The binder covered a mostly helical surface of a DRTGG domain-containing protein from Bacteroidota, where leucines and methionines lay among serines, acidic side chains and an arginine.

Target sequence: MKISEIEKLLEGRVVCCEHKMDLSFEIACASDLMSDVLTLSHDNVLLITGLNNVSTIRTAEMSDIHCVILARNKTANAEMLALAKELGIVIIECPYSVFRASGVLFQTGIKPIY

The starting design was an antibody Fv: VH: EVQLQESGPSLVKPSQTLSLTCSVTGDSSTNIIWNWIRKFPGNKLEYMGYINDSGITGYNPSLESRISITRDTSKNQYYLQLNSVTTEDTATYFCARWDILSDVYYWGQGTTLTVSS VL: QAVVTQESALTTSPGETVTLTCRSSTGPRALRYFGNWVQEKPDHLFTGLIGGMGIRLPGVPARFSGSLIGDKAALTITGAQTEDEAIYFCALLEKVPWVFGGGTKLTVL

Modelled complex:
């Protein structure tokens, strides 16, 4: 599923790296525990989180995550946006809870890690 | 304040299993990686592996066949096991707590292990 | 796997500014965001100094600063003190396993 389609489905807004709207994802993970996210070994995982901290973007780079969905109307602060732009990591802001965002994406056939 | 203390034997014979304990006090945080690192004679540091808050482990490929990291959450203790040791495993062993959110890490005091016959 | 390279030794005097450098075989981008500096004092006392993005860690004296100079990470001690005599390790914390440099022995005479 492409970022452009995900943005629509989640009633979201892409706030970084808008030139990458054609990236697609088949696997997703939802977590606020960066210690778990860091351990992910799968390629091209879509991350759904409520943690709007620069550490989320640092962890995403460490785990080769290329798109982060911020749930619960969380917004990316200036530090997050600057790092995400530098690293080429897409950020989608979403009004949905982590549960609702995850549920919507799960119904499209995106697979969980476990 | 978070404090880490390594404990275990100071002398182990070749081919035996090394077992070390990291005892942690003052910690109540989440988003933590618990690491084992060793320093060889001559100032060379080697990252050995980690365990996270969920019990998931990751190991240095060079040690993967011999290493095991486990925990006891009720005791706030983290364990390193290294099988089939040789004299080249002689080092000072440290546990280290890495807080991913703040990028702050605390190192234990280290415990020196000599592998000798 | 990345190789992290540091000067083996440097000498300075109290009050002087000294700069330690760190290079990664994977280039300066990873060093900027995931390069860290750790100090080792006698009796295996390890203290984190500079975290990713050049951020000084809590409790670290203001004379320590991290930056990127060209293709290298740099630890600068502005107004070195005798207590700064130590071994300084550069570490790349981007991927497991973490990669350490060989350490720079700083002598303050």
């Amino acid at each position: 599923m492409k970022i452009s389609e995900i943005e629509k489905l989640l009633e979201g807004r892409v706030v970084c790296c808008e030139h990458k709207m054609d990236l697609s994802f088949e696997i997703a993970c939802a977590s606020d525990l960066m210690s778990d996210v860091l351990t992910l070994s799968h390629d091209n995982v879509l991350l759904i989180t409520g943690l709007n901290n620069v550490s989320t973007i640092r962890t995403a780079e460490m785990s080769d995550i290329h798109c982060v969905i911020l749930a619960r109307n969380k917004t990316a602060n200036a530090e997050m946006l600057a790092l995400a732009k530098e690293l080429g990591i897409v950020i989608i802001e979403c009004p949905y809870s982590v549960f609702r965002a995850s549920g919507v994406l799960f119904q499209t056939g995106i697979k969980p890690i476990y | 304040e978070v404090q880490l203390q390594e404990s275990g034997p100071s002398l182990v014979k070749p081919s035996q299993t090394l077992s070390l304990t990291c005892s942690v006090t003052g910690d109540s945080s989440t988003n933590i990686i618990w690491n084992w690192i060793r320093k060889f004679p001559g100032n060379k540091l080697e990252y050995m592996g980690y365990i996270n808050d969920s019990g998931i482990t990751g190991y240095n490929p060079s040690l993967e066949s011999r290493i095991s990291i486990t925990r006891d959450t009720s005791k706030n203790q983290y364990y390193l096991q290294l099988n089939s040791v040789t004299t080249e495993d002689t080092a000072t062993y440290f546990c280290a707590r890495w807080d991913i959110l703040s990028d702050v890490y605390y190192w234990g005091q280290g415990t020196t292990l000599t592998v000798s016959s | 796997q990345a190789v992290v390279t540091q000067e083996s030794a440097l000498t300075t005097s109290p009050g002087e500014t000294v700069t330690l450098t760190c290079r990664s075989s994977t280039g300066p981008r990873a060093l900027r965001y995931f390069g860290n500096w750790v100090q080792e004092k006698p009796d295996h006392l390890f203290t984190g100094l500079i975290g990713g993005m050049g951020i000084r860690l809590p409790g670290v004296p203001a004379r320590f600063s991290g930056s990127l100079i060209g293709d290298k990470a740099a630890l600068t001690i502005t107004g070195a003190q005798t207590e700064d005599e130590a071994i300084y390790f550069c570490a790349l914390l981007e991927k497991v396993p973490w990669v350490f440099g060989g350490g720079t022995k700083l002598t303050v005479l």

All structures and binding effects here were computed, and only experiments could confirm them. Binder residues carry H: for the heavy chain or L: for the light, target residues have no prefix, and numbering is sequential along each chain.

In round 1, H:Y50S with H:L101D amounted to a predicted downgrade to binding. H:Tyr50 in CDR-H2 had rested on Thr39, a contact the shorter serine lost. H:Leu101 in CDR-H3 had only brushed the target, and aspartate there made a hydrogen bond to Ser55. Elsewhere, H:Ile33 left Leu38 and L:Lys95 lost its salt bridge to Asp64. The new bond apparently could not cover these losses, and the starting design remained the parent.

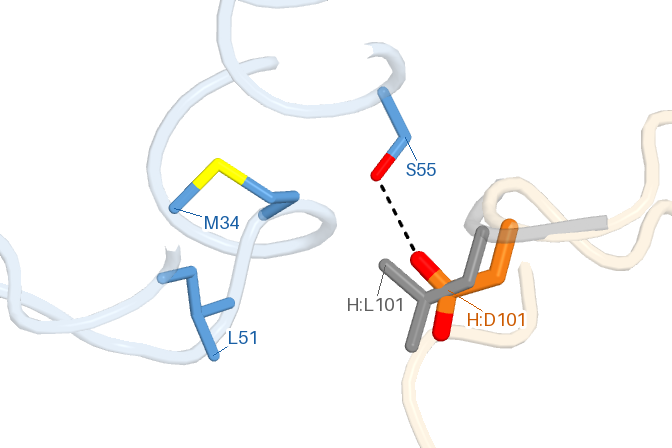
H:L101D is shown near Met34, Leu51 and Ser55, with the old side chain gray, the new one orange and target residues blue. Each close-up shows one of several predicted models, with close polar atoms joined by dashes; a bond that most other predictions lack is treated as absent in the text.

The thing to know about round 2, H:D53E with L:G35L, is that it strengthened the modelled interaction. In CDR-H2, H:Asp53 had hardly reached Ser35, while glutamate, one carbon longer, hydrogen-bonded to it. Neither L:Gly35 nor L:Leu35 in CDR-L1 held a target contact, but the L:Tyr33 backbone and L:Met53 now engaged Arg58, so the leucine may have adjusted the nearby loops. Their separate contributions were unknown, and both mutations entered the new parent.

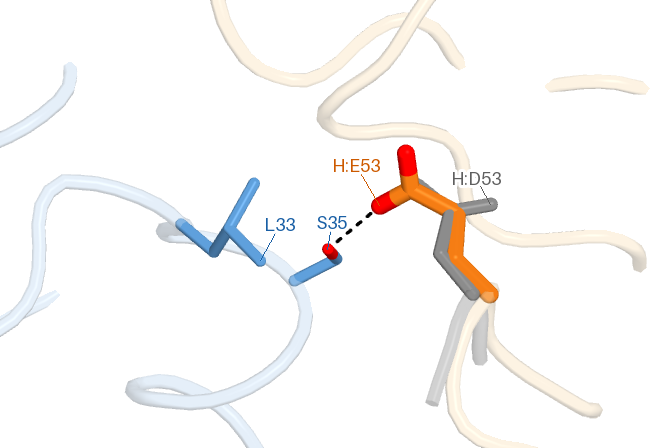
H:D53E is shown with Leu33 and Ser35.

Following H:N31R and L:F34L in round 3, the binder was expected to bind far less tightly, and the parent was kept. H:Asn31 in CDR-H1 had lain against Leu33 and hydrogen-bonded to the backbone of Met34 and Ser35, while L:Phe34 in CDR-L1 had spanned Arg58, Glu61 and Met62. The variant could not be placed reliably on the target. Arginine was plausibly too long for those backbone bonds, or leucine too small to replace the ring.

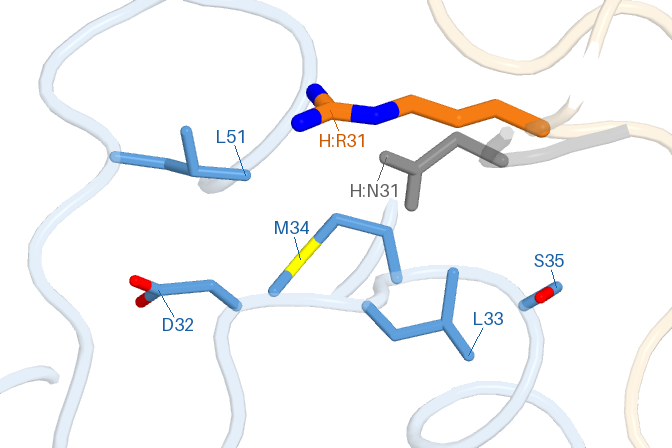
H:N31R is shown with Asp32, Leu33, Met34, Ser35 and Leu51.

Think of round 4, H:Y50W with L:Y33H, as neutral for predicted binding. Tryptophan covered Thr39 as tyrosine had. In CDR-L1, histidine kept the backbone bond to Arg58 and the packing against Leu83 and Glu86, and added a hydrogen bond to Glu86. Both ring exchanges seemed tolerated, but neither was carried forward from this round.

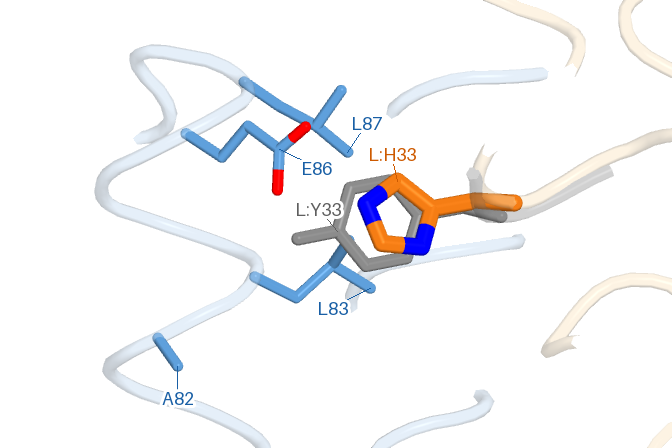
L:Y33H is shown with Ala82, Leu83, Glu86 and Leu87.

The main point about H:N31L with H:W98L, in round 5, is that the pair greatly weakened the computed interaction. No dependable bound structure emerged, and the parent stood. Leucine lacked the amide with which H:Asn31 could bond to the target backbone, and in CDR-H3 it offered much less surface than H:Trp98 had laid across Leu38 and Met62. Either loss could have been responsible.

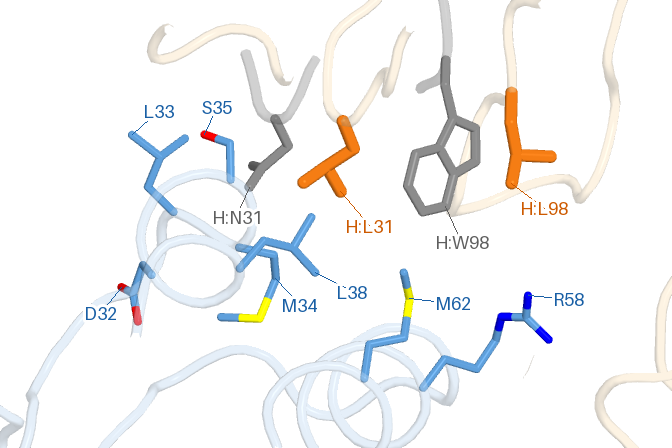
H:N31L and H:W98L are shown with target residues including Leu33, Met34, Leu38 and Met62.

After H:I32T and H:L101F in round 6, the binder was predicted to hold the target less tightly, and both were dropped. H:Thr32 in CDR-H1 grazed Ser35 just as isoleucine had. H:Phe101 turned glancing contacts into packing against Met34, Leu51 and Ser55, and H:Ile100 gained Leu38. The contacts did not explain the decline.

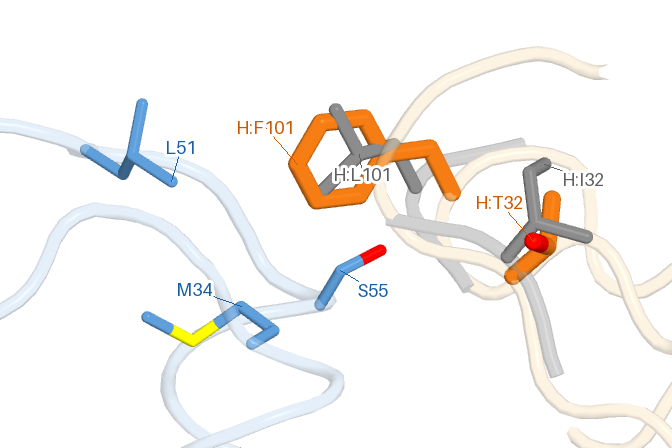
H:L101F and H:I32T are shown with Met34, Leu51 and Ser55.

Round 7, H:S54E with L:R32K, is best read as neutral for modelled binding. H:Ser54 in CDR-H2 had hydrogen-bonded to Asp36, and glutamate instead set a negative charge against that acid. In CDR-L1, lysine formed a salt bridge with Glu86, which L:Arg32 had only skimmed in this parent. The repulsion and attraction may have cancelled, and the parent was unchanged.

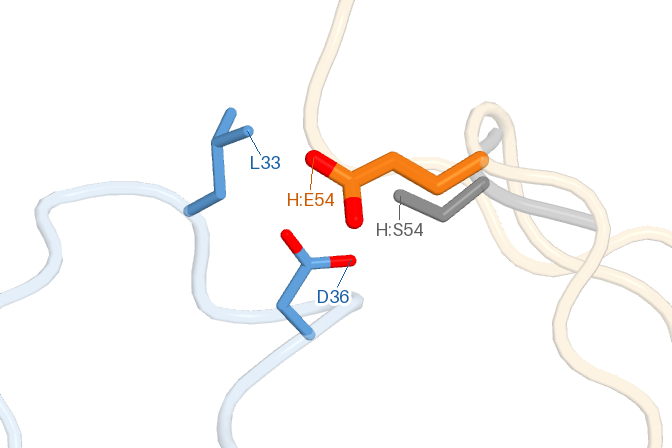
H:S54E is shown with Leu33 and Asp36.

What mattered about H:Y50H with L:M53P, in round 8, was that it weakened the predicted interaction. Histidine failed to hold Thr39, as serine had, whereas the larger tyrosine and tryptophan both reached it. Proline in CDR-L2 gave up the contact between flexible L:Met53 and Arg58. Lost packing at either site was a likely cause, and neither mutation was kept.

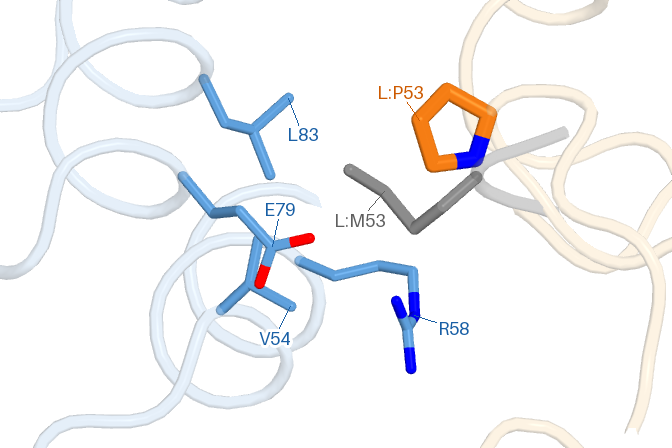
L:M53P is shown with Val54, Arg58, Glu79 and Leu83.

Following H:I56A and L:E94M in round 9, the binder was expected to bind about as tightly as the parent, which stayed in place. Alanine in CDR-H2 still met Thr39, suggesting that the bulk of isoleucine was dispensable. Methionine in CDR-L3 removed a negative charge near Glu61 and lightly touched Met62. Any benefit may have been offset next door, where L:Lys95 lost its Asp64 salt bridge and moved its hydrogen bond from the backbone of Glu61 to that of Leu40.

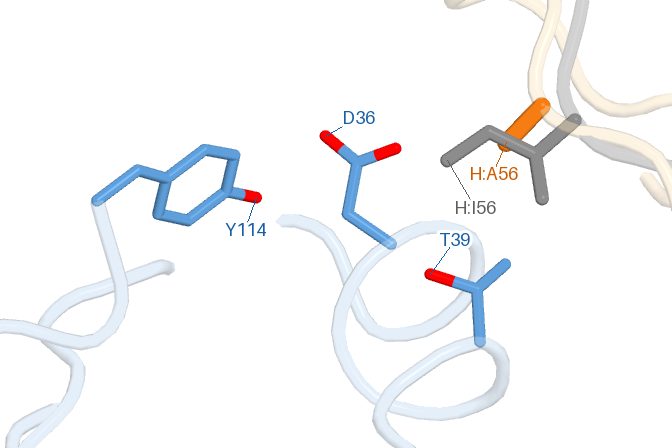
H:I56A is shown with Asp36, Thr39 and Tyr114.

Think of H:I100Y with L:F34K, in round 10, as a large downgrade to predicted binding. H:Ile100 in CDR-H3 had fitted against Met34 and Ser35, where tyrosine may have been too bulky. Lysine replaced the flat ring of L:Phe34 with a positive charge that could have repelled Arg58. The variant's position on the target was too uncertain to check either idea, and it was set aside.

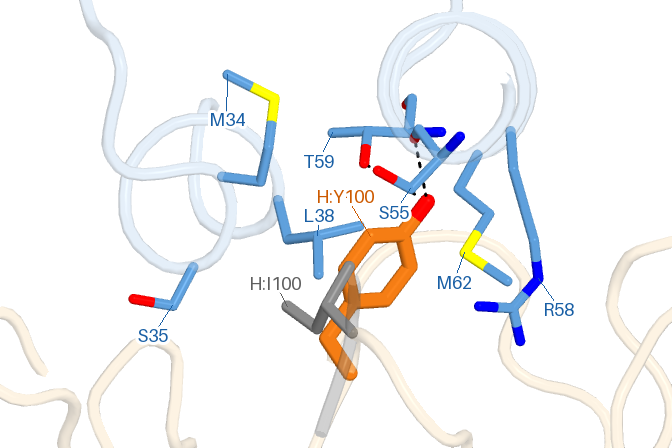
H:I100Y is shown with target residues including Met34, Ser35, Leu38 and Arg58.

The thing to know about round 11, H:N52L with L:R29G, is that it sharply weakened the modelled interaction. H:Asn52 in CDR-H2 had hydrogen-bonded to both Asp36 and the Ser35 backbone, and L:Arg29 in CDR-L1 to the Leu87 backbone. Neither replacement had a polar side chain, so anchors in both chains were probably lost together. No trustworthy complex resulted, and the parent was retained.

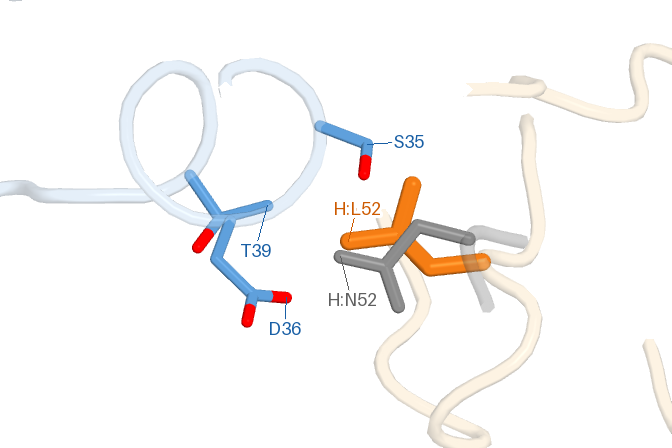
H:N52L is shown with Ser35, Asp36 and Thr39, the variant overlaid on the parent's pose.

With L:Y33H and L:W98L in round 12, the binder was predicted to bind more tightly, and it became the parent. Histidine again added a hydrogen bond to Glu86 while preserving the tyrosine's contacts. Neither L:Trp98 nor L:Leu98 in CDR-L3 held the target, but their loop's contacts changed: L:Leu93 settled on Met62, L:Glu94 no longer sat near Glu61, and L:Lys95 traded Glu61 and Asp64 for the Leu40 backbone. Since the histidine had brought no net gain in round 4, either L:W98L helped indirectly here or H:Y50W had masked a benefit there.

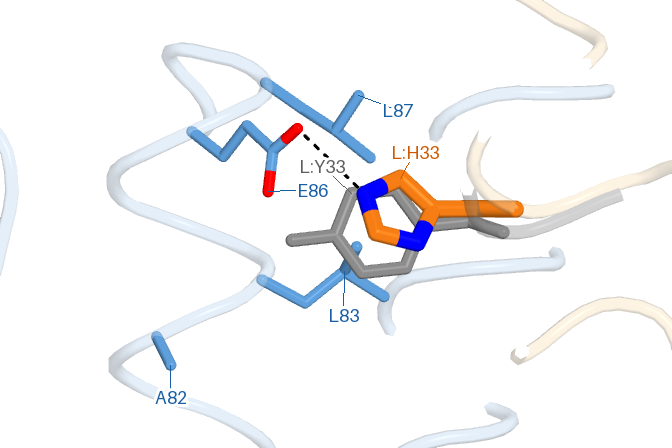
L:Y33H is shown beside Ala82, Leu83, Glu86 and Leu87.

Round 13, L:R29I with L:G52N, amounted to a steep downgrade in computed binding and was discarded. In this parent L:Arg29 had both bridged to Glu61 and bonded to the Leu87 backbone, and isoleucine did neither. L:Asn52 in CDR-L2 gained a hydrogen bond to Arg58, which glycine had scarcely touched, but Arg58 lost its salt bridge with H:Asp103 and its bond to the L:His33 backbone. The salt bridge from L:Arg32 to Glu86 also disappeared. One new bond seemed a poor exchange for that polar network.

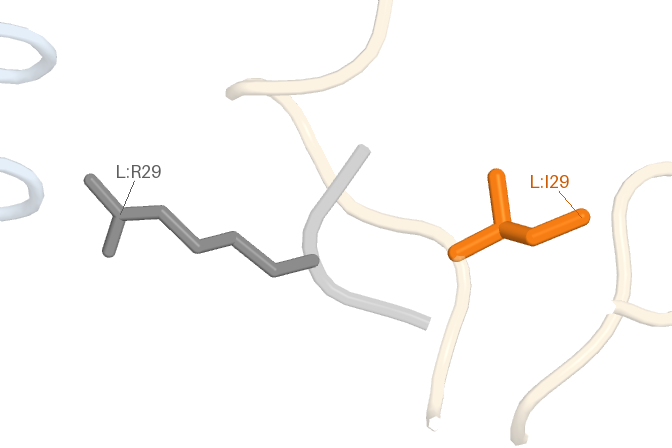
L:R29I is shown with the parent overlaid on the variant's pose and no target residue near enough to draw.

The point about H:L101I with L:R32G, in round 14, is that it left the predicted interaction much as it was, and the parent stayed. Isoleucine skimmed Leu51, Asn53 and Ser55 as leucine had. Glycine gave up the Glu86 salt bridge, and L:Leu93 came off Met62. Together with round 7, this suggested that the L:Arg32 bridge contributed little.

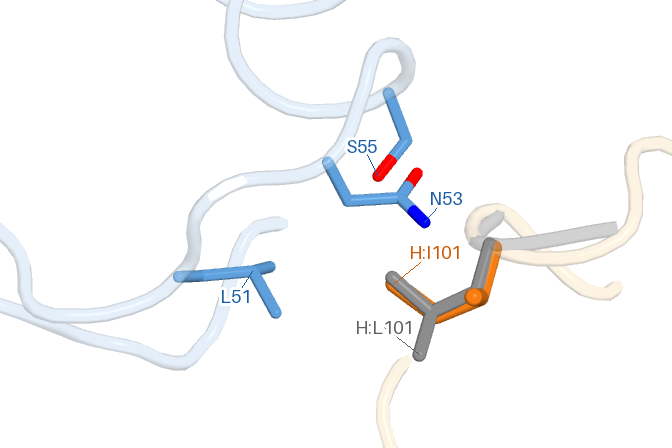
H:L101I is shown with Leu51, Asn53 and Ser55.

Following L:F34A and L:L93D in round 15, the binder was expected to bind much less tightly, so neither was adopted. Alanine kept only a faint touch on Met62 where phenylalanine had covered Arg58, Glu61 and Met62, and L:His33 lost its hold on Glu86. L:Asp93 still lay against Met62, but put a charge on a nonpolar side chain. The missing ring and the poorly matched charge were both plausible causes.

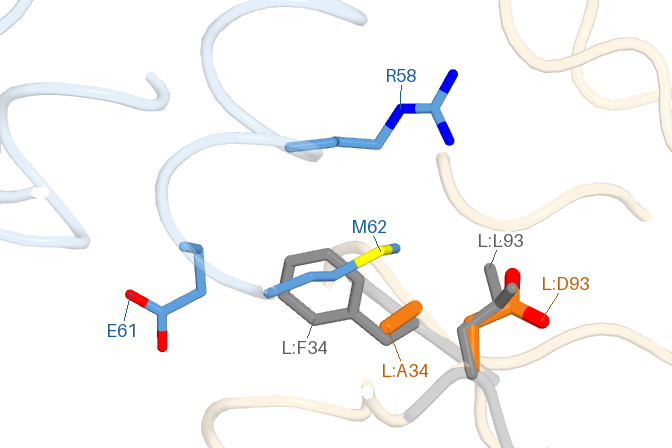
L:F34A and L:L93D are shown with Arg58, Glu61 and Met62.

Think of round 16, H:N31K with L:L93A, as a major downgrade to modelled binding. The variant found no reliable placement, and the parent stood. Long, flexible lysine probably could not reproduce the bond from H:Asn31 to the Met34 backbone, and alanine offered Met62 less surface than leucine. Every replacement of H:Asn31 had fared badly, though always alongside another interface mutation.

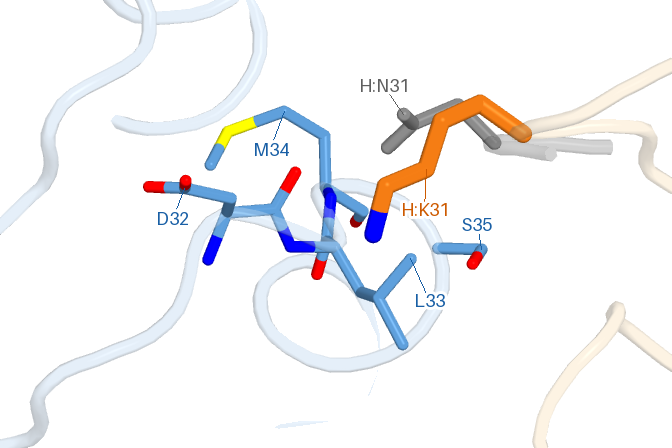
H:N31K is shown with Asp32, Leu33, Met34 and Ser35, the variant overlaid on the parent's pose.

The best design came from round 12 and carried H:D53E, L:Y33H, L:G35L and L:W98L. Its predicted binding was far better than that of the starting design, and its interface was modelled with confidence.

Final sequence: VH: EVQLQESGPSLVKPSQTLSLTCSVTGDSSTNIIWNWIRKFPGNKLEYMGYINESGITGYNPSLESRISITRDTSKNQYYLQLNSVTTEDTATYFCARWDILSDVYYWGQGTTLTVSS VL: QAVVTQESALTTSPGETVTLTCRSSTGPRALRHFLNWVQEKPDHLFTGLIGGMGIRLPGVPARFSGSLIGDKAALTITGAQTEDEAIYFCALLEKVPLVFGGGTKLTVL

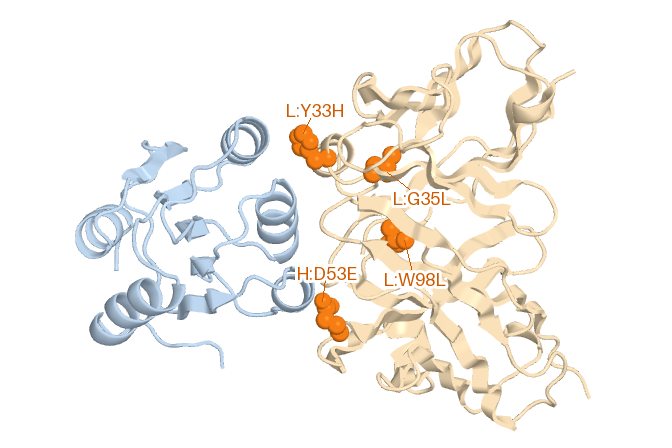
The whole final complex is shown with the target pale blue, the binder pale orange and the mutated side chains as orange spheres.

Because mutations came in pairs, the preferences at single positions remained inferences. Along Leu33 to Asp36, the predictions favored hydrogen-bonding side chains: short amides at H:Asn31 and H:Asn52, supported by H:Glu53 reaching Ser35 and H:Ser54 meeting Asp36. Beside these they favored nonpolar packing, with H:Ile100 on Met34, H:Trp98 across Leu38 and Met62, and a large ring such as H:Tyr50 on Thr39. Across the rest of the site they favored the aromatic L:Phe34 over Arg58, Glu61 and Met62, a nonpolar L:Leu93, and a ring able to bond to Glu86 at L:His33. Complementary charges completed the fit, with L:Arg29 facing Glu61 and H:Asp103 facing Arg58.

There was room for change at H:Ile56, L:Arg32 and L:Glu94, and both improvements included a light-chain position with no steady target contact. The predictions disfavored long or greasy replacements for the two asparagines, shrinking the aromatics that lay on Thr39 and Met62, placing charge against Met62, and gaining a new contact at the expense of the network around Arg58.